Scientist: A tryptophan sits on a strand of this site in the GAR domain of human GAS2-like protein 1.

The target sequence is SDLRNLDELVREILGRCTCPDQFPMIKVSEGKYRVGDSSLLIFVRVLRSHVMVRVGGGWDTLEHYLDKHDPCR

The starting minibinder is SKRERLEEIFEYIAEKLLLAMLSGQSSSLHSILRSLKRSVKSKFFRLVLRKILRKGFTSPKDAMTFFMNYVDENEEEWDEYDDEEAALQ

Predicted complex (target, then binder):
């Protein structure tokens, strides 16, 4: 049931940026995204009220990840 | 259910470590881990917390990352520990 809401939560967080070019998180499957045309995968899950991402072997919140890697932020 | 309770314990621990990460409370990490180990009612999660304490992480992010990865990689052991405890109780 929460997987349907996952995509909505990701879009909500991505949409907080007002830049014309949005950070290119491309959905590959449920809970799995790719950065643009790269081979870098982002695995997403919900932890209570937080949206968590695993990139490589490291975990972070999606917001903190975007603060570090989205040039518009 | 038993599984739902174990998932609740997982989320409780993970969120405590996450909040320590977000607040920058690296100096309180050891105290947080010790408190969690004493309060958690699961042999598996207490073992994981003991492993984290032995590793001596100074960063809440590193501790959280280890916790989440270890638990995911060893999910089958949740049932094994709890099944043995239930049979003994």
């Amino acid at each position: 049931s929460d997987l349907r809401n996952l995509d909505e939560l990701v879009r909500e967080i991505l949409g907080r940026c007002t830049c014309p070019d949005q950070f290119p998180m491309i959905k590959v499957s449920e809970g799995k995204y790719r950065v643009g045309d790269s081979s870098l995968l982002i695995f997403v899950r919900v932890l209570r009220s937080h949206v968590m991402v695993r990139v490589g072997g490291g975990w972070d919140t999606l917001e903190h990840y975007l603060d570090k890697h989205d040039p518009c932020r | 259910s038993k599984r739902e309770r174990l998932e609740e314990i997982f989320e409780y621990i993970a969120e405590k470590l996450l909040l320590a990460m977000l607040s920058g409370q690296s100096s309180s990490l050891h105290s947080i881990l010790r408190s969690l180990k004493r309060s958690v009612k699961s042999k598996f999660f207490r073992l994981v917390l003991r492993k984290i304490l032995r590793k001596g992480f100074t960063s809440p992010k590193d501790a959280m990352t280890f916790f989440m990865n270890y638990v995911d990689e060893n999910e089958e052991e949740w049932d094994e520990y709890d099944d043995e405890e239930a049979a003994l109780q």

How do they meet?

Colleague: Binder helix 4 lies against that tryptophan, W59, and helix 1 runs over the target's R45, L47, R48 and H50. Every structure and outcome here is a prediction, with no measured affinity behind it.

Scientist: What does S26A+T65S do?

Colleague: It is predicted to improve binding slightly, and becomes the parent sequence, on which mutants are built and against which they are judged. Binder position 26, in helix 2, makes no lasting target contact. At 65, in helix 4, serine keeps threonine's hydrogen bond to the target's W59 backbone, so the contacts don't explain the gain.

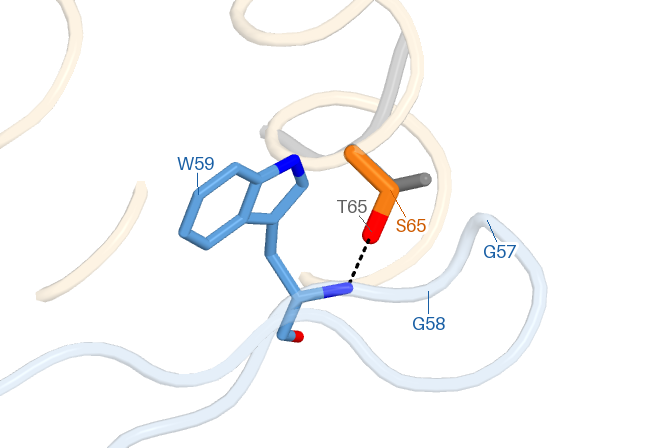
T65S near target G57, G58 and W59, with the old side chain gray, the new one orange and target residues blue. Throughout, dashed lines are the polar contacts of just the one model drawn; the text follows the consensus of the predictions, so the two can differ.

Scientist: And F10W+E15S, in helix 1?

Colleague: That mutant is less likely to bind, by the model. Tryptophan still touches target R45 and adds L47. Serine hydrogen-bonds to target R48, but gives up glutamate's salt bridge there and its hydrogen bond to target H50. Those losses may outweigh the larger ring's packing.

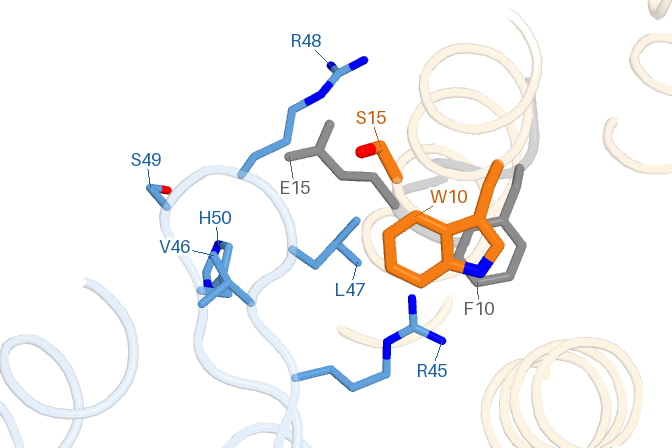
F10W+E15S beside target R45, L47, R48 and H50.

Scientist: What about F10W+E15N+K61M+M64F?

Colleague: It is predicted to impair binding greatly. Both new rings reach target L47, but asparagine loses the links to target H50 and the charge pairing with R48. In helix 4, methionine cannot replace lysine's salt bridge to target D60. No single mutation can be blamed.

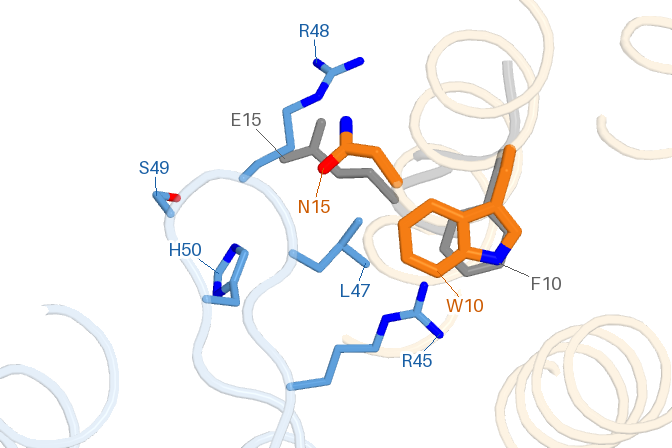
F10W and E15N with target R45, L47, R48 and H50.

Scientist: How does E15N+S65H fare?

Colleague: Binding is far less likely, by the model, which cannot place the binder reliably. Asparagine removes the charge facing target R48, and histidine may crowd the target's W59 backbone, but that is inference.

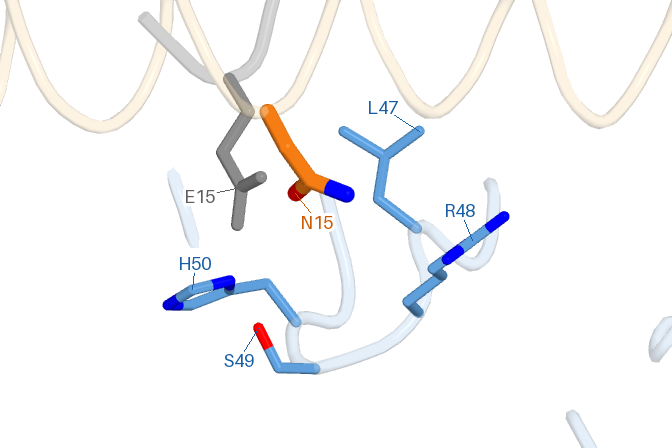
E15N near target L47, R48 and H50.

Scientist: What happens with F10Y+M21F?

Colleague: This helix 1 pair is predicted to improve binding, and joins the parent sequence. Tyrosine stays against target R45 and adds a hydrogen bond to it. Phenylalanine rests on target D60 and H64, which methionine only grazes. Either addition could help, even though binder K61 loses its salt bridge to D60.

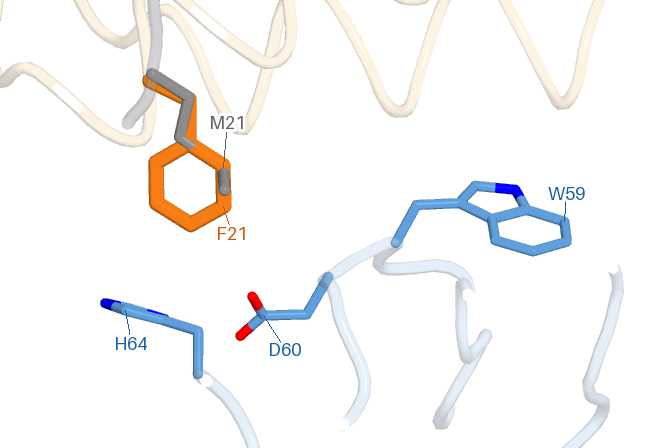
M21F beside target W59, D60 and H64.

Scientist: And S35A+A87L?

Colleague: Predicted binding is essentially unchanged, so the parent sequence stays. These positions, in binder helices 2 and 5, have no persistent target contact before or after.

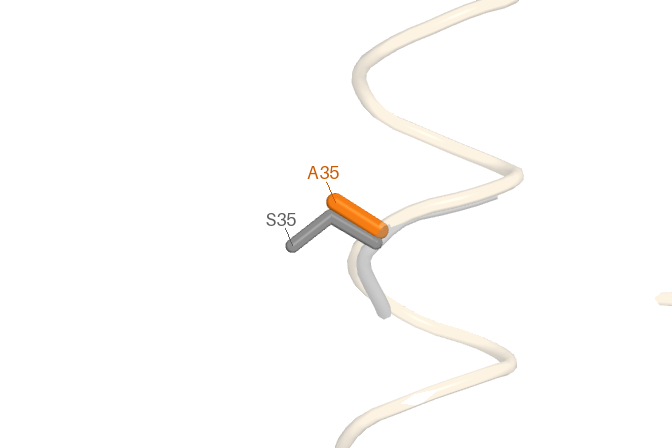
S35A, with no target residue near enough to draw.

Scientist: What about M64L+N69L, in helix 4?

Colleague: It is predicted to impair binding severely. Binder M64 lies against target M52 and W59, whereas leucine just brushes M52. Binder N69 hydrogen-bonds to target W59 and the G57 backbone; its replacement touches target R54 and W59, but a hydrocarbon side chain cannot make those bonds.

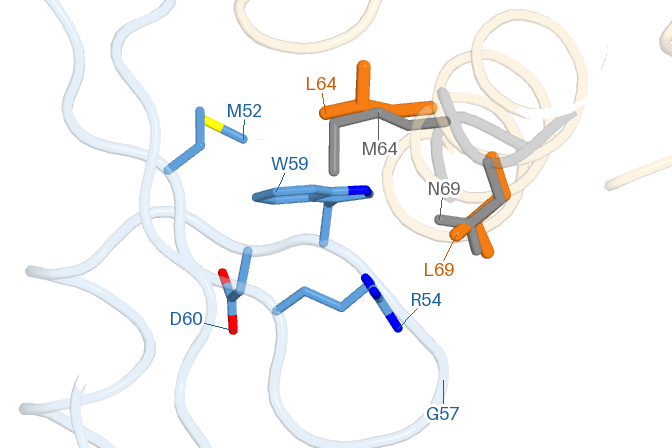
M64L+N69L among target M52, R54, G57 and W59.

Scientist: How about F21Q+M64H?

Colleague: By the model, this mutant is much less likely to bind. Glutamine trades the ring's packing against target D60 and H64 for a hydrogen bond to the W59 backbone. The binder's new histidine only skims target L47, M52 and W59. Both mutations put polar groups where hydrophobic ones fit closely, a plausible cost.

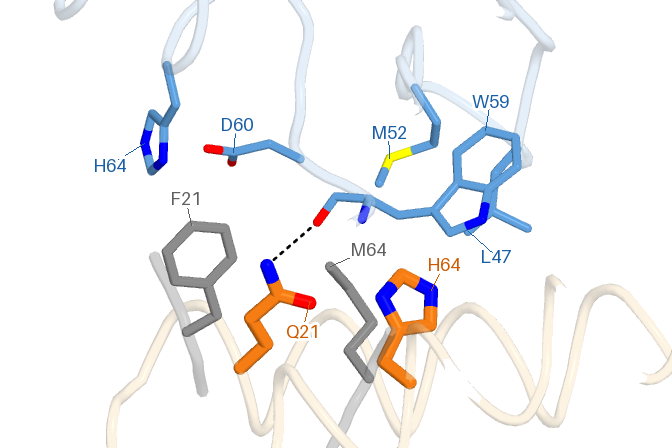
F21Q+M64H with target M52, W59, D60 and H64.

Scientist: What does I9V+I13V+K37L+M64L do?

Colleague: It leaves predicted binding about the same, and is not kept. The first three positions, in binder helices 1 and 2, don't engage the target. Leucine at binder position 64 loosens contact with target M52 and W59, yet is tolerated here. That suggests N69L is the main trouble in M64L+N69L.

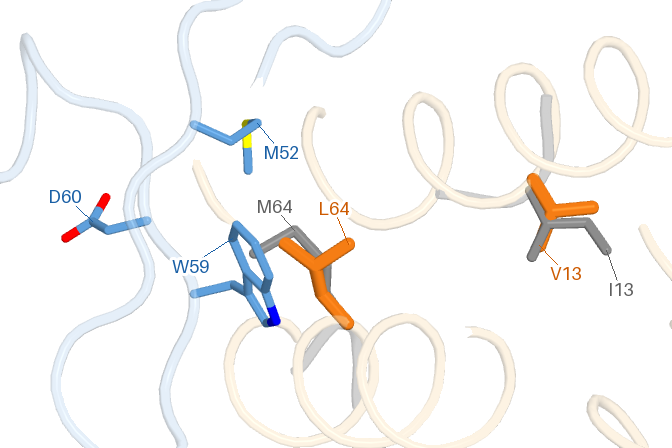
M64L and I13V, with target M52, W59 and D60.

Scientist: And K61F+M68V, in helix 4?

Colleague: The model makes it far less likely to bind, and finds no dependable arrangement. In the parent sequence, binder K61 rests on target D60 and binder M68 on target W59. A ring may suit the acid poorly, and valine may be too short to reach the tryptophan.

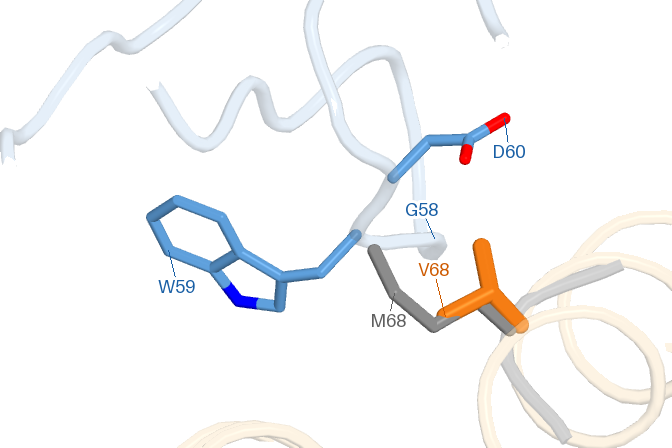
M68V near target G58, W59 and D60, with the old binder laid onto the new pose.

Scientist: What about E15D+D72E?

Colleague: It is predicted to impair binding. Both acids keep their salt bridges, binder position 15 to target R48 and binder position 72, in helix 4, to target R45. The shorter aspartate loses target H50, however, so reach probably matters at 15 as well as charge.

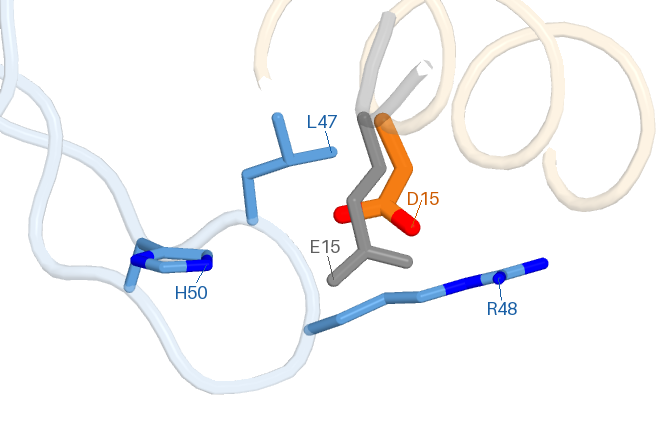
E15D beside target L47, R48 and H50.

Scientist: How does E11Y+M68W do?

Colleague: This pair is predicted to impair binding sharply, and no trustworthy complex emerges. In the parent sequence, binder E11, in helix 1, lies along target L47 and R48, while binder M68 meets target W59. Bulky rings may not fit where those flexible chains do.

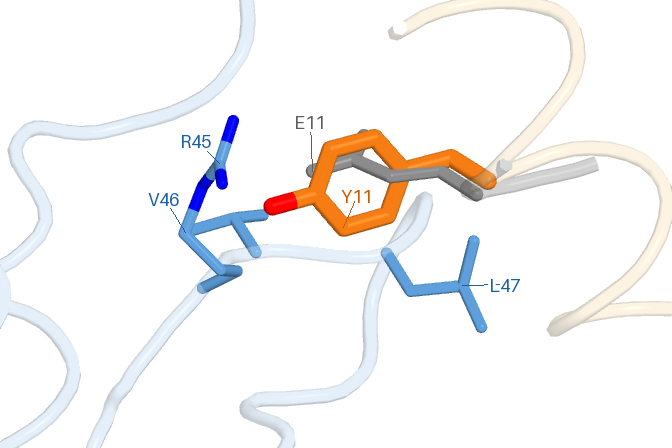
E11Y near target R45, V46 and L47, with the old binder overlaid on the new pose.

Scientist: And I13V+H30R+K37L+V71A?

Colleague: That mutant is slightly more likely to bind, by the model, and becomes the parent sequence. None of these positions, in binder helices 1, 2 and 4, holds a target contact before or after, so the interface offers no explanation.

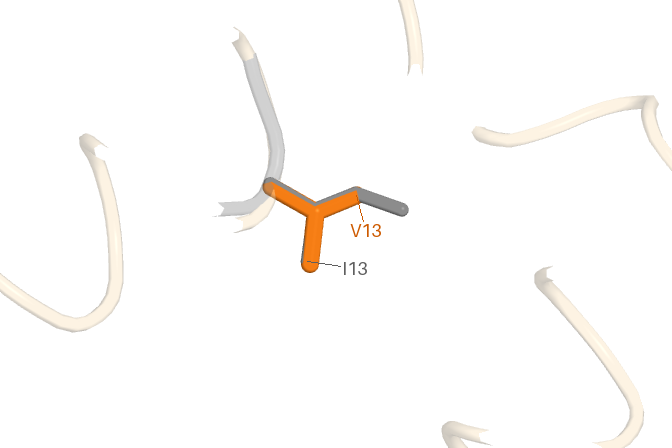
I13V, with no target residue within drawing range.

Scientist: What happens with S65M+N69T?

Colleague: Binding becomes much less likely, by the model. Methionine lies against target G58 and W59 but lacks serine's bond to the backbone. Threonine hardly reaches W59 and loses both of asparagine's hydrogen bonds. Extra packing apparently cannot replace these polar links.

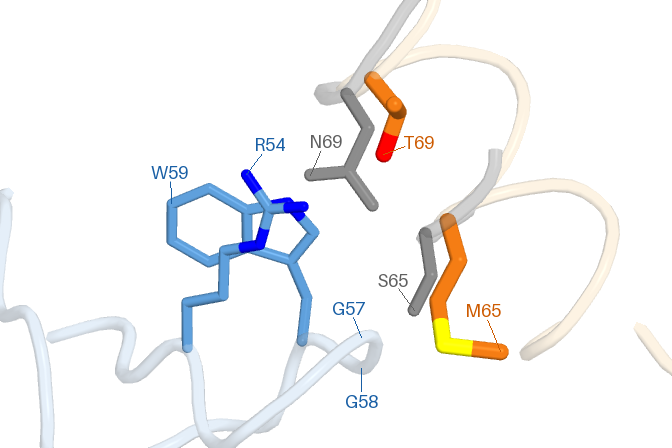
S65M+N69T with target R54, G57, G58 and W59.

Scientist: What about F21R+S65T?

Colleague: It is predicted to impair binding greatly. Arginine forms a salt bridge with target D60 and a hydrogen bond with target H64, but brings positive charge near target K68. Threonine keeps the bond to the target's W59 backbone, and the reverse mutation accompanies only a slight change in S26A+T65S. Arginine therefore seems the likelier cause, through repulsion or loss of the ring.

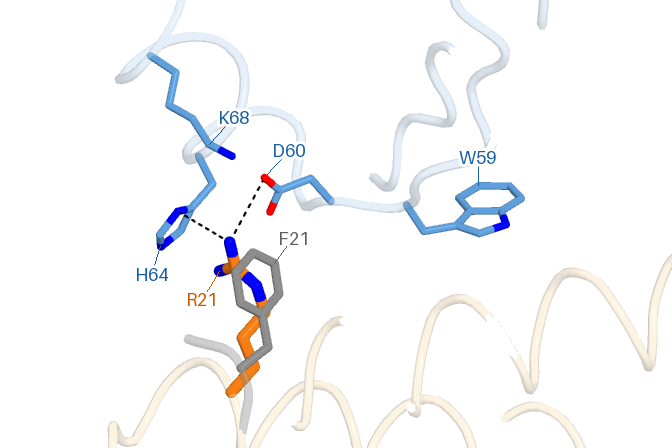
F21R among target W59, D60, H64 and K68.

Scientist: And M68L+D72V?

Colleague: By the model, it is less likely to bind. Leucine still meets target W59. Valine touches target R45 without aspartate's salt bridge, and binder Y10 loses its hold on R45 too, so the cost may lie around that arginine.

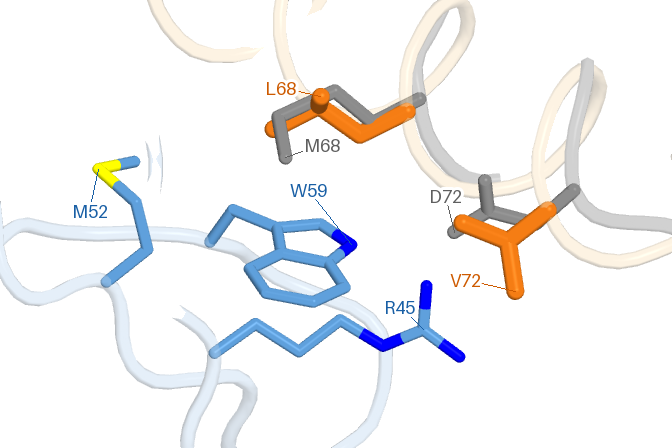
M68L+D72V beside target R45, M52 and W59.

Scientist: What does E11F+N69Y do?

Colleague: It is predicted to impair binding severely, leaving the binder's placement uncertain. The rings replace a glutamate lying along target L47 and R48 and an asparagine bonded to target G57 and W59. Crowding at either spot is possible.

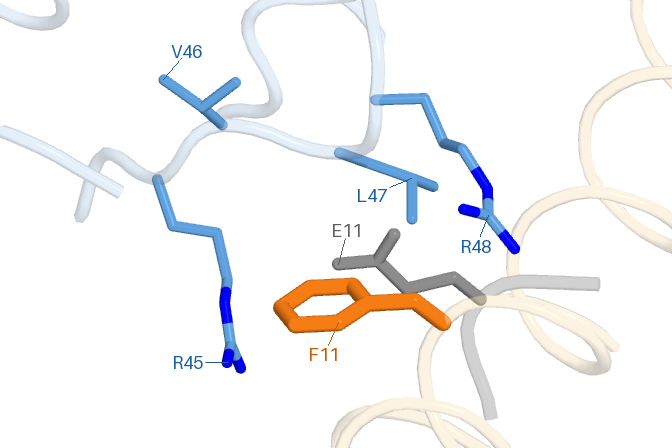
E11F near target R45, L47 and R48.

Scientist: Which design comes out best overall?

Colleague: The one carrying F10Y+I13V+M21F+S26A+H30R+K37L+T65S+V71A. By the model, it is far more likely to bind than the starting design, and its interface is predicted with confidence.

Its sequence is SKRERLEEIYEYVAEKLLLAFLSGQASSLRSILRSLLRSVKSKFFRLVLRKILRKGFTSPKDAMSFFMNYADENEEEWDEYDDEEAALQ

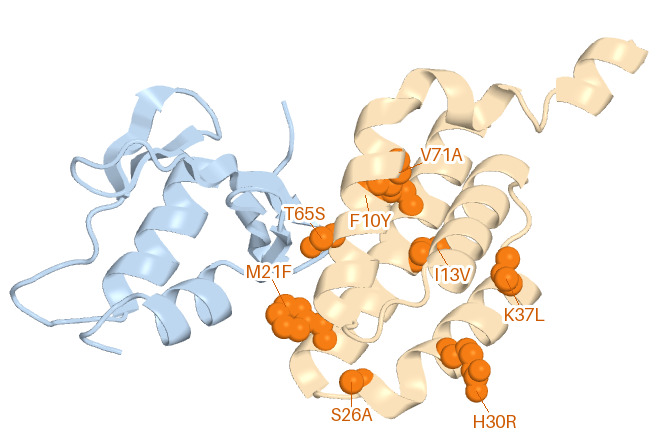
The whole final complex, with the target pale blue, the binder pale orange and side chains that differ from the start as orange spheres.

Scientist: So what does this target want from a binder?

Colleague: The mutations come in groups, so individual preferences are inferred. In binder helix 1, the predictions favor tyrosine at 10 to bond with target R45, glutamate at 15 to span target R48 and H50, and phenylalanine at 21 against target D60 and H64. Binder A14, L18 and L22 supply further hydrophobic packing.

In helix 4, they favor compact hydrogen-bonding side chains: serine at 65 for the target's W59 backbone, and asparagine at 69 for target G57 and W59. Flexible, hydrophobic binder M64 and M68 lie against W59, with leucine tolerable at 64. Binder K61 rests on target D60, and an acid at 72 pairs with target R45.

The predictions disfavor mutants that put rings at binder positions 11 or 68, shorten or neutralize 15, make 21 polar or positive, or give up the hydrogen bonds from 65 and 69 around the target's tryptophan.